Mutating a minibinder against a STAS/SEC14 domain-containing protein from Nitrospirota

Target sequence: MSNAYLINKNEKVVFEVWVGKITKEEFFAHDRKLLNDPELPPGSSVLVDITGASFDEIGEAGFEELVRLYREHRDRTAGVKVAIVASKNFQRAKMYESETAPALLNVIVFNEMNHACTWLGVNKKEAQEWIDSKRAELISSSAV

Starting binder sequence: MKEEIEEFIDTVLRMMKILPAEEVIEFAEKVLEEVIKESSDKETIKEYRKVLYELIALIKKKQ

Backbone model:
Amino acid sequence: MSNAYLINKNEKVVFEVWVGKITKEEFFAHDRKLLNDPELPPGSSVLVDITGASFDEIGEAGFEELVRLYREHRDRTAGVKVAIVASKNFQRAKMYESETAPALLNVIVFNEMNHACTWLGVNKKEAQEWIDSKRAELISSSAV
Amino acid sequence: MKEEIEEFIDTVLRMMKILPAEEVIEFAEKVLEEVIKESSDKETIKEYRKVLYELIALIKKKQ
């Protein structure tokens, strides 16, 4: 298990946490699952912690497919704020920030969780508690 | 402190590329409010205010 998400309907925000080495297939499977989740309110923002993860390259064709996926779900993606918290993979995350611009998502990569939460208007304590707990669970269950 | 300010400036500049100016100002104002609320020292507060002032000046210059 490489990632998890929680839909917070009251704040209209999705918390995501990713750990370990993430394949392109895992990334797409997550996005399809989330965008088709009946619990996801339209216009929900997304808070993503990738500080514990590394991602395989998506490539030009992969980003074209991703933009198509997001446009197919524009009722849920258009104008949405996506805050990505990164550390060692900051440059890779900035590539995603720029490559998804055609999908009309507002993606910003942050070095700090508190600035990401400030931008989204979400409760930092709530987000951090869920993210820390789920990261620990994912790490423990991913031991091969 | 200095690394944190530099990271904040970089974030604001990237936000300016894709977000409306008033949204970027609002973000920077909220960050300053949190810095003040958390009892940060006067020098830290002064540096964050300087970033906010320069951001506003930059926006006016583009008008």

All structures here are models, and every gain, loss or tie in binding is calculated rather than measured.

What does R14L/L19A/E23Q/V31A do to the starting binder, our first parent? Arg14 forms a salt bridge with the target's Glu97, hydrogen bonds to its Val109 backbone and lies against its like-charged Lys94. Binder Leu19 rests on target Asn106 and Trp119, Glu23 pairs with target Lys81 and hydrogen bonds to Trp119, and Val31 touches target His115. The mutant comes out far behind in the prediction, with no reliable placement on the target. Removing salt bridges while shrinking nonpolar side chains probably costs too much, though no single mutation can be blamed.

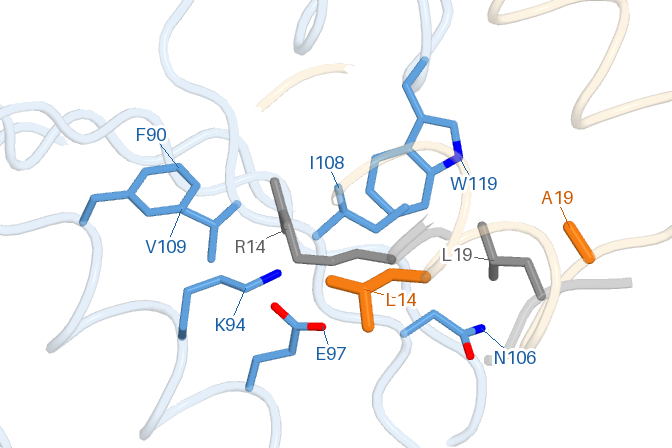
R14L and L19A near target Lys94, Glu97, Asn106 and Trp119, with old side chains gray, new ones orange and target residues blue. Throughout, dashed lines are the polar contacts of just the one model drawn; the discussion ignores those that don't recur across predictions.

How does E7L/E23V compare with the parent? Glu7, in the binder's first helix, lies against target Asn111 and near the like-charged Glu112, while Glu23, in the second, bonds with target Lys81 and Trp119. The calculation disfavors this mutant. Leu7 keeps the Asn111 contact, but Val23 only grazes Trp119. Valine can form neither of glutamate's polar bonds, which may outweigh any relief of repulsion at position 7.

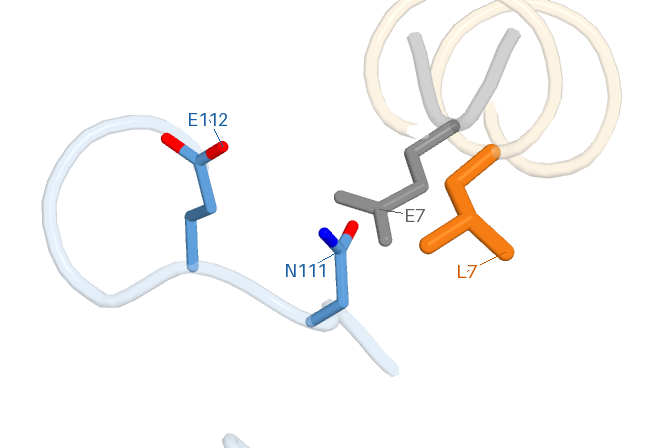
E7L beside target Asn111 and Glu112.

What happens when E34D shortens a side chain by one carbon? Glu34, in the binder's second helix, both hydrogen bonds to target Thr118 and packs against it. The mutant is predicted to bind more weakly. Asp34 keeps the hydrogen bond but loses the packing, suggesting that reach matters here as well as charge.

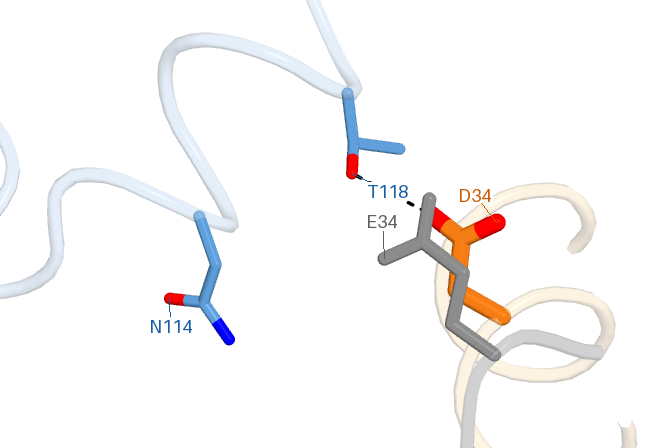
E34D with target Asn114 and Thr118.

Where does E4L/R14L/M15Y/L19R land? In the binder, Glu4 sits near the target's acidic Glu112, Arg14 bonds with target Glu97 and Val109, Met15 lies on target Ile108 and Trp119, and Leu19 meets target Asn106 and Trp119. It lands far behind the parent in the prediction, and the model finds no dependable pose. Plausible causes include the loss of arginine's bonds and the arrival of a rigid ring and a charge beside a nonpolar patch.

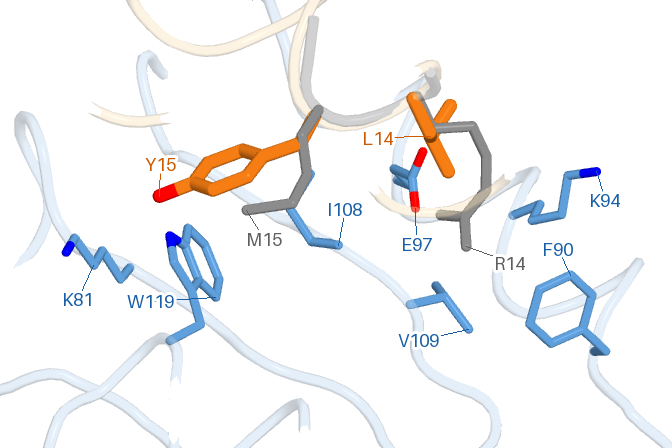
R14L and M15Y, with the mutant laid onto the parent's pose, near target Glu97, Ile108, Val109 and Trp119.

What is the effect of E7N alone? The binder's Glu7 touches target Asn111 and carries the same charge as nearby Glu112. The calculation rates mutant and parent about level, so the parent stays. Asn7 contacts both target residues and hydrogen bonds to Glu112. Binder Glu4 gains a hydrogen bond to target Asn114, and Met15 reaches target Phe110, but Lys30 leaves target Thr118 and Glu34 loses its hydrogen bond there. The gains and losses may cancel.

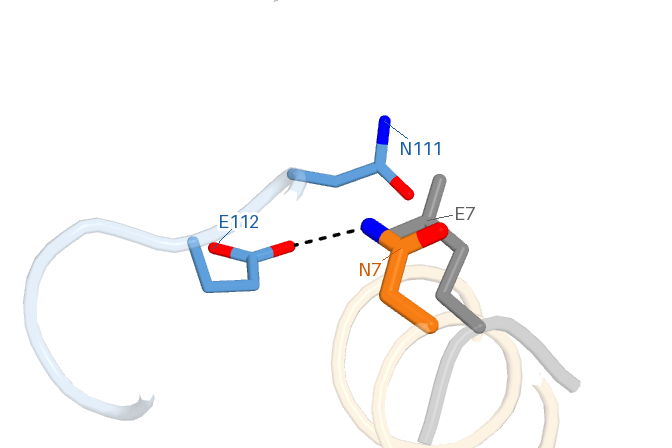
E7N next to target Asn111 and Glu112.

How does the binder respond to I18M/E23G/F27L/K30R? Its Ile18 rests on target Asn106 and Ile108, Glu23 bonds with target Lys81 and Trp119, and Lys30 touches target Thr118. Phe27, in the binder's second helix, nestles among target Phe110, His115, Thr118 and Trp119. The calculation strongly disfavors the mutant and cannot place it with confidence. Leucine probably fills that aromatic site less well, while glycine removes the bonds at position 23 and tends to loosen a helix. Their separate costs are unknown.

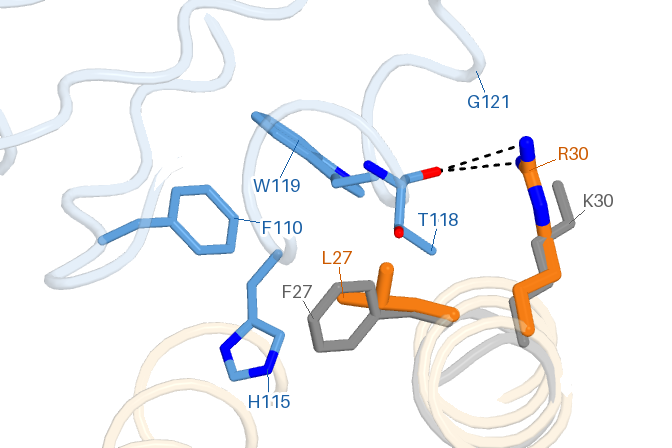
F27L and K30R with target Phe110, His115, Thr118 and Trp119.

What follows from E3K/E7Q/L19Y/Y48W? Binder Glu3 and Tyr48 have no lasting contact with the target, Glu7 lies on target Asn111, and Leu19, in the loop after the first helix, touches target Asn106 and Trp119. This mutant is predicted to bind much more weakly. Lys3 stays clear, Gln7 keeps the Asn111 contact and Trp48 brushes target His115. Tyr19 adds target Ile108 to leucine's partners, but binder Ile18 loses Ile108, Glu23 loses its bond to Trp119 and Arg14 comes off target Lys94. The larger ring may displace its neighbors, although it is not tested alone.

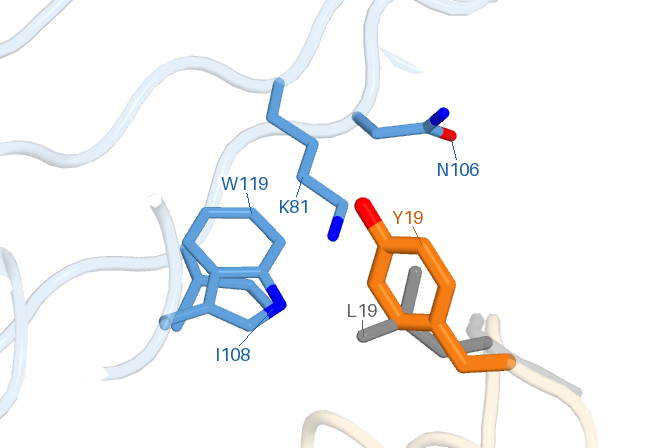
L19Y among target Lys81, Asn106, Ile108 and Trp119.

How does R14K/I18Y/L19I/E34V fare? In the parent, Arg14 engages target Lys94, Glu97 and Val109, Ile18 covers target Asn106 and Ile108, Leu19 meets target Asn106 and Trp119, and Glu34 bonds to target Thr118. The prediction puts the mutant far behind. Lys14 preserves the Glu97 salt bridge and the Val109 backbone bond, but Tyr18 turns to Glu97, Ile19 trades Trp119 for Ile108, and Val34 hardly reaches Thr118. Keeping the positive charge at position 14 seems insufficient when so much else shifts.

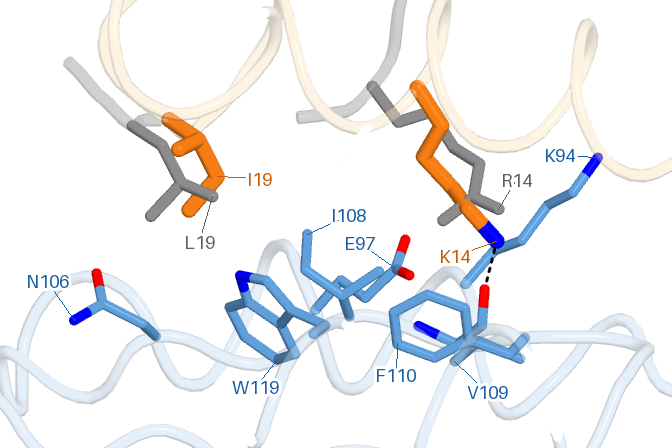
R14K and L19I near target Glu97, Asn106, Ile108, Val109 and Trp119.

What does L19S do by itself? The binder's loop residue Leu19 lies against target Asn106 and Trp119. The mutant is disfavored by the calculation. Ser19 only skims Trp119, and binder Glu23 loses its hydrogen bond to that ring. New bonds from binder Glu7 to target Asn111 and from binder Asp10 to target Lys94 do not make up the difference. A small polar side chain probably leaves the tryptophan poorly covered.

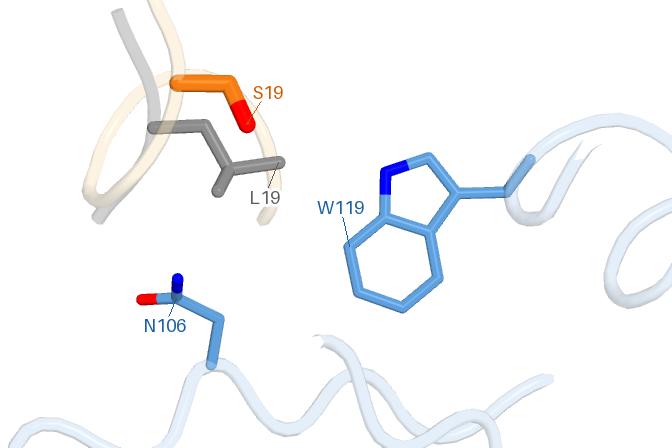
L19S beside target Asn106 and Trp119.

How does E7M/K30R measure up? Binder Glu7 touches target Asn111 close to Glu112, and binder Lys30 leans on target Thr118. Predicted binding is essentially unchanged, and the parent is retained. Met7 keeps Asn111 and reaches target Phe90, Arg30 still rests on Thr118, and binder Asp10 gains a salt bridge to target Lys94. Both substitutions appear tolerable together, but the added contacts bring no evident advantage.

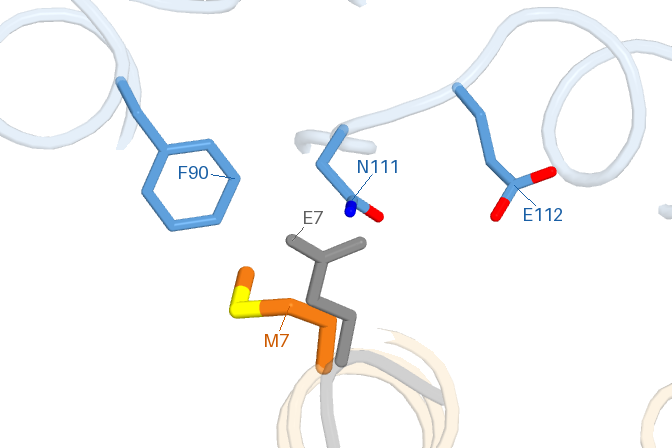
E7M with target Phe90, Asn111 and Glu112.

What about E23Y alone? The binder's Glu23 makes a salt bridge to target Lys81 and a hydrogen bond to target Trp119. The mutant comes out behind in the prediction. Tyr23 finds no stable contact with the target, even with a tryptophan nearby. This isolates position 23 and suggests that the carboxylate, able to pair with lysine and accept a hydrogen bond from the indole, is what suits the site.

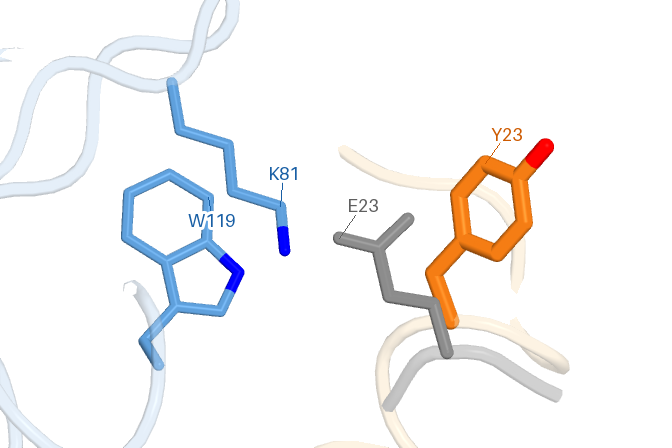
E23Y near target Lys81 and Trp119.

What does the calculation make of E7H? Binder Glu7 rests on target Asn111, with its negative charge close to that of Glu112. The mutant is predicted to bind more tightly and becomes the parent. His7 packs against both residues and hydrogen bonds to Glu112. Binder Glu4 bonds to target Asn114 and Met15 reaches target Phe110, while Lys30 and Glu34 lose contact with target Thr118. Replacing repulsion with a hydrogen bond probably helps, but Asn7 does that too and only ties. The ring may fit better, though the contacts do not explain the difference.

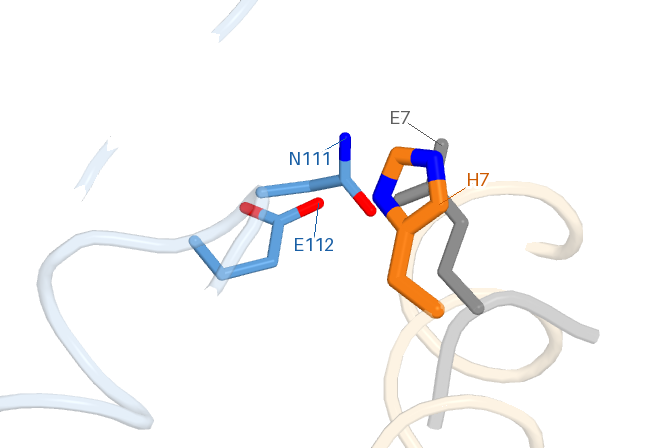
E7H beside target Asn111 and Glu112.

How does E4T/F8S/R14D/E38Q compare with the His7 parent? Here binder Glu4 touches target Glu112 and bonds to Asn114, Phe8 grazes target His115, Arg14 bonds with target Glu97 and Val109, and Glu38 pairs with target Lys124. The mutant is heavily disfavored by the calculation, and its pose is uncertain. Asp14 would put a negative charge beside Glu97, a likely penalty, but the other mutations may contribute.

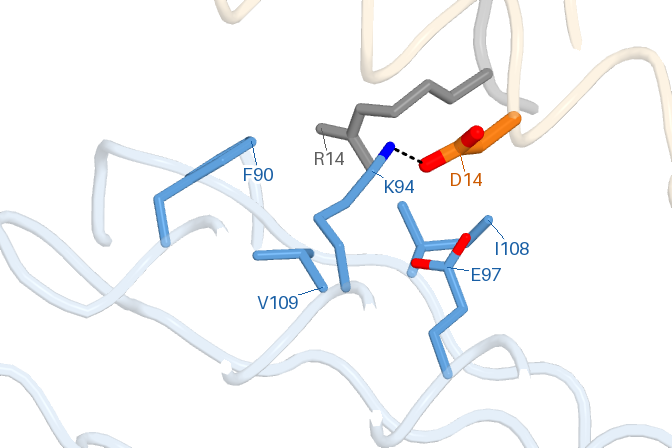
R14D near target Lys94, Glu97 and Val109.

What comes of D10I/T11Y/I18K/E23R? Binder Asp10 lightly touches target Phe90, Thr11 sits on target Phe110, Ile18 now lies against target Glu97 and Ile108, and Glu23 bonds with target Lys81 and Trp119. The mutant falls far behind in the prediction, without a trustworthy pose. Arg23 would face the positive Lys81, and tyrosine may be too large for threonine's place on Phe110. The result cannot be assigned to any one mutation.

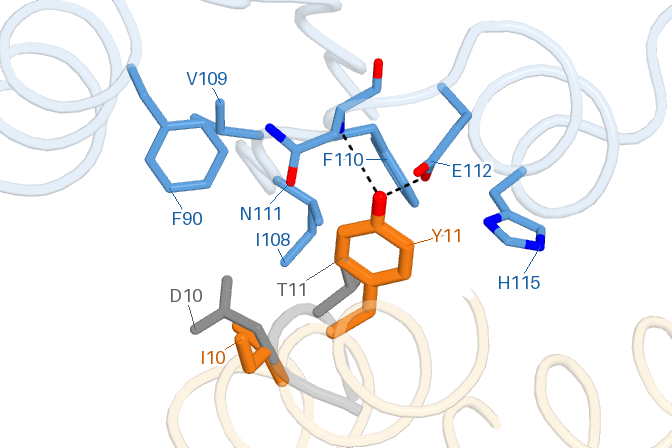
T11Y and D10I near target Phe90, Phe110 and Asn111.

How does E3K/I18K perform? Binder Glu3 makes no persistent target contact, and Ile18, at the end of the first helix, packs against target Glu97 and Ile108. The calculation favors this mutant, so both mutations join His7 in the parent. Lys18 hydrogen bonds to the backbone of target Glu97 and Val107, while Lys3 remains out of contact. Lysine's long reach and amino group suit exposed backbone carbonyls, making I18K the likelier contributor, though the pair is not separated. Each mutation also appears in an earlier mutant that falls far behind, so a poor combination need not condemn its parts.

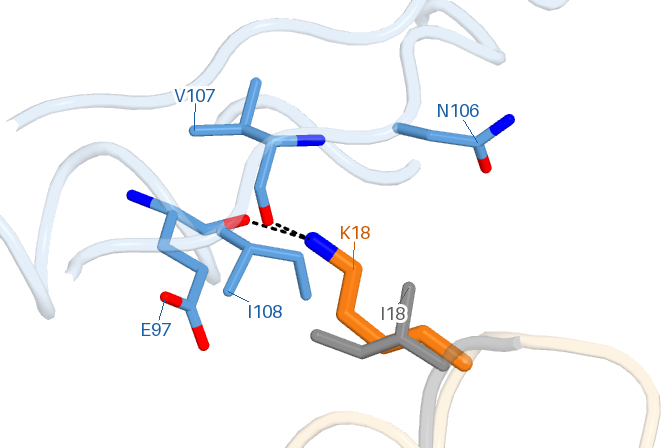
I18K with target Glu97, Asn106, Val107 and Ile108.

What does K37E/Y48W/V51T/I56V do to that parent? Lys37 is in the binder's second helix and the others are in its third. Tyr48 brushes target His115, and the rest have no regular target contact. The mutant comes out ahead in the prediction, and all four mutations are kept. Trp48 still only brushes His115, and the other new residues stay clear. Elsewhere, binder Glu4 gains packing and a hydrogen bond with His115, and Lys30 returns to target Thr118. A subtle repositioning of the helices could be responsible, but the mutated residues' own contacts do not account for the gain.

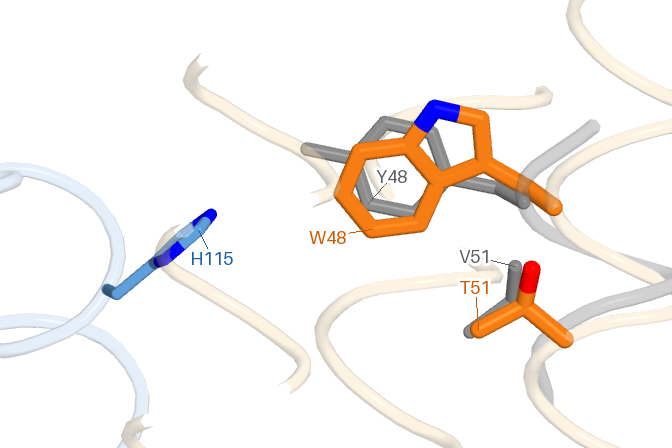
Y48W and V51T with target His115.

The best design overall carries E3K/E7H/I18K/K37E/Y48W/V51T/I56V. The calculation favors it by a wide margin over the starting binder and models its interface with confidence.

Final binder sequence: MKKEIEHFIDTVLRMMKKLPAEEVIEFAEKVLEEVIEESSDKETIKEWRKTLYELVALIKKKQ

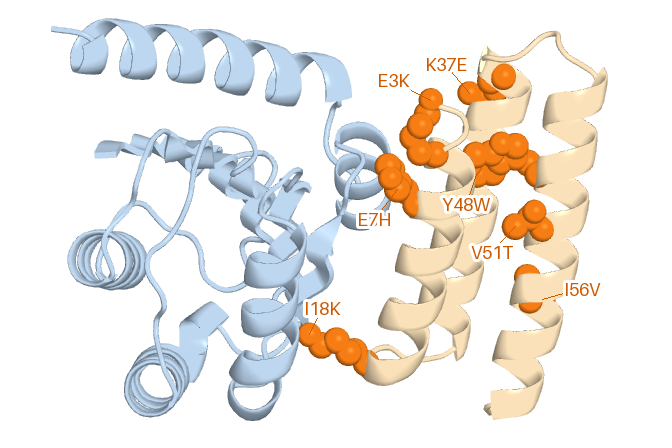
The final complex, with the target pale blue, the binder pale orange and side chains that differ from the start as orange spheres.

What, then, does this target want? The predictions favor a nonpolar center over target Ile108, Phe110, His115 and Trp119, supplied by binder Thr11, Met15, Leu19, Phe27 and Val31. Around it they favor well-matched polar side chains: Glu23 for target Lys81 and Trp119, Arg14 for target Glu97 and the Val109 backbone, and His7 for target Asn111 and Glu112. In the best model, binder Lys18 also bonds to the target's backbone, Glu4 to target Asn114 and His115, and Glu34 to target Thr118 and Lys124.

Single mutations give the clearest guidance: the calculation prefers histidine to glutamate at binder position 7, leucine to serine at 19, glutamate to tyrosine at 23 and glutamate to aspartate at 34. The case for Arg14, Lys18 and the rest of the center rests on combined mutations and modelled contacts. The predictions argue against removing the acid opposite target Lys81, uncovering target Trp119 or replacing several interface residues at once.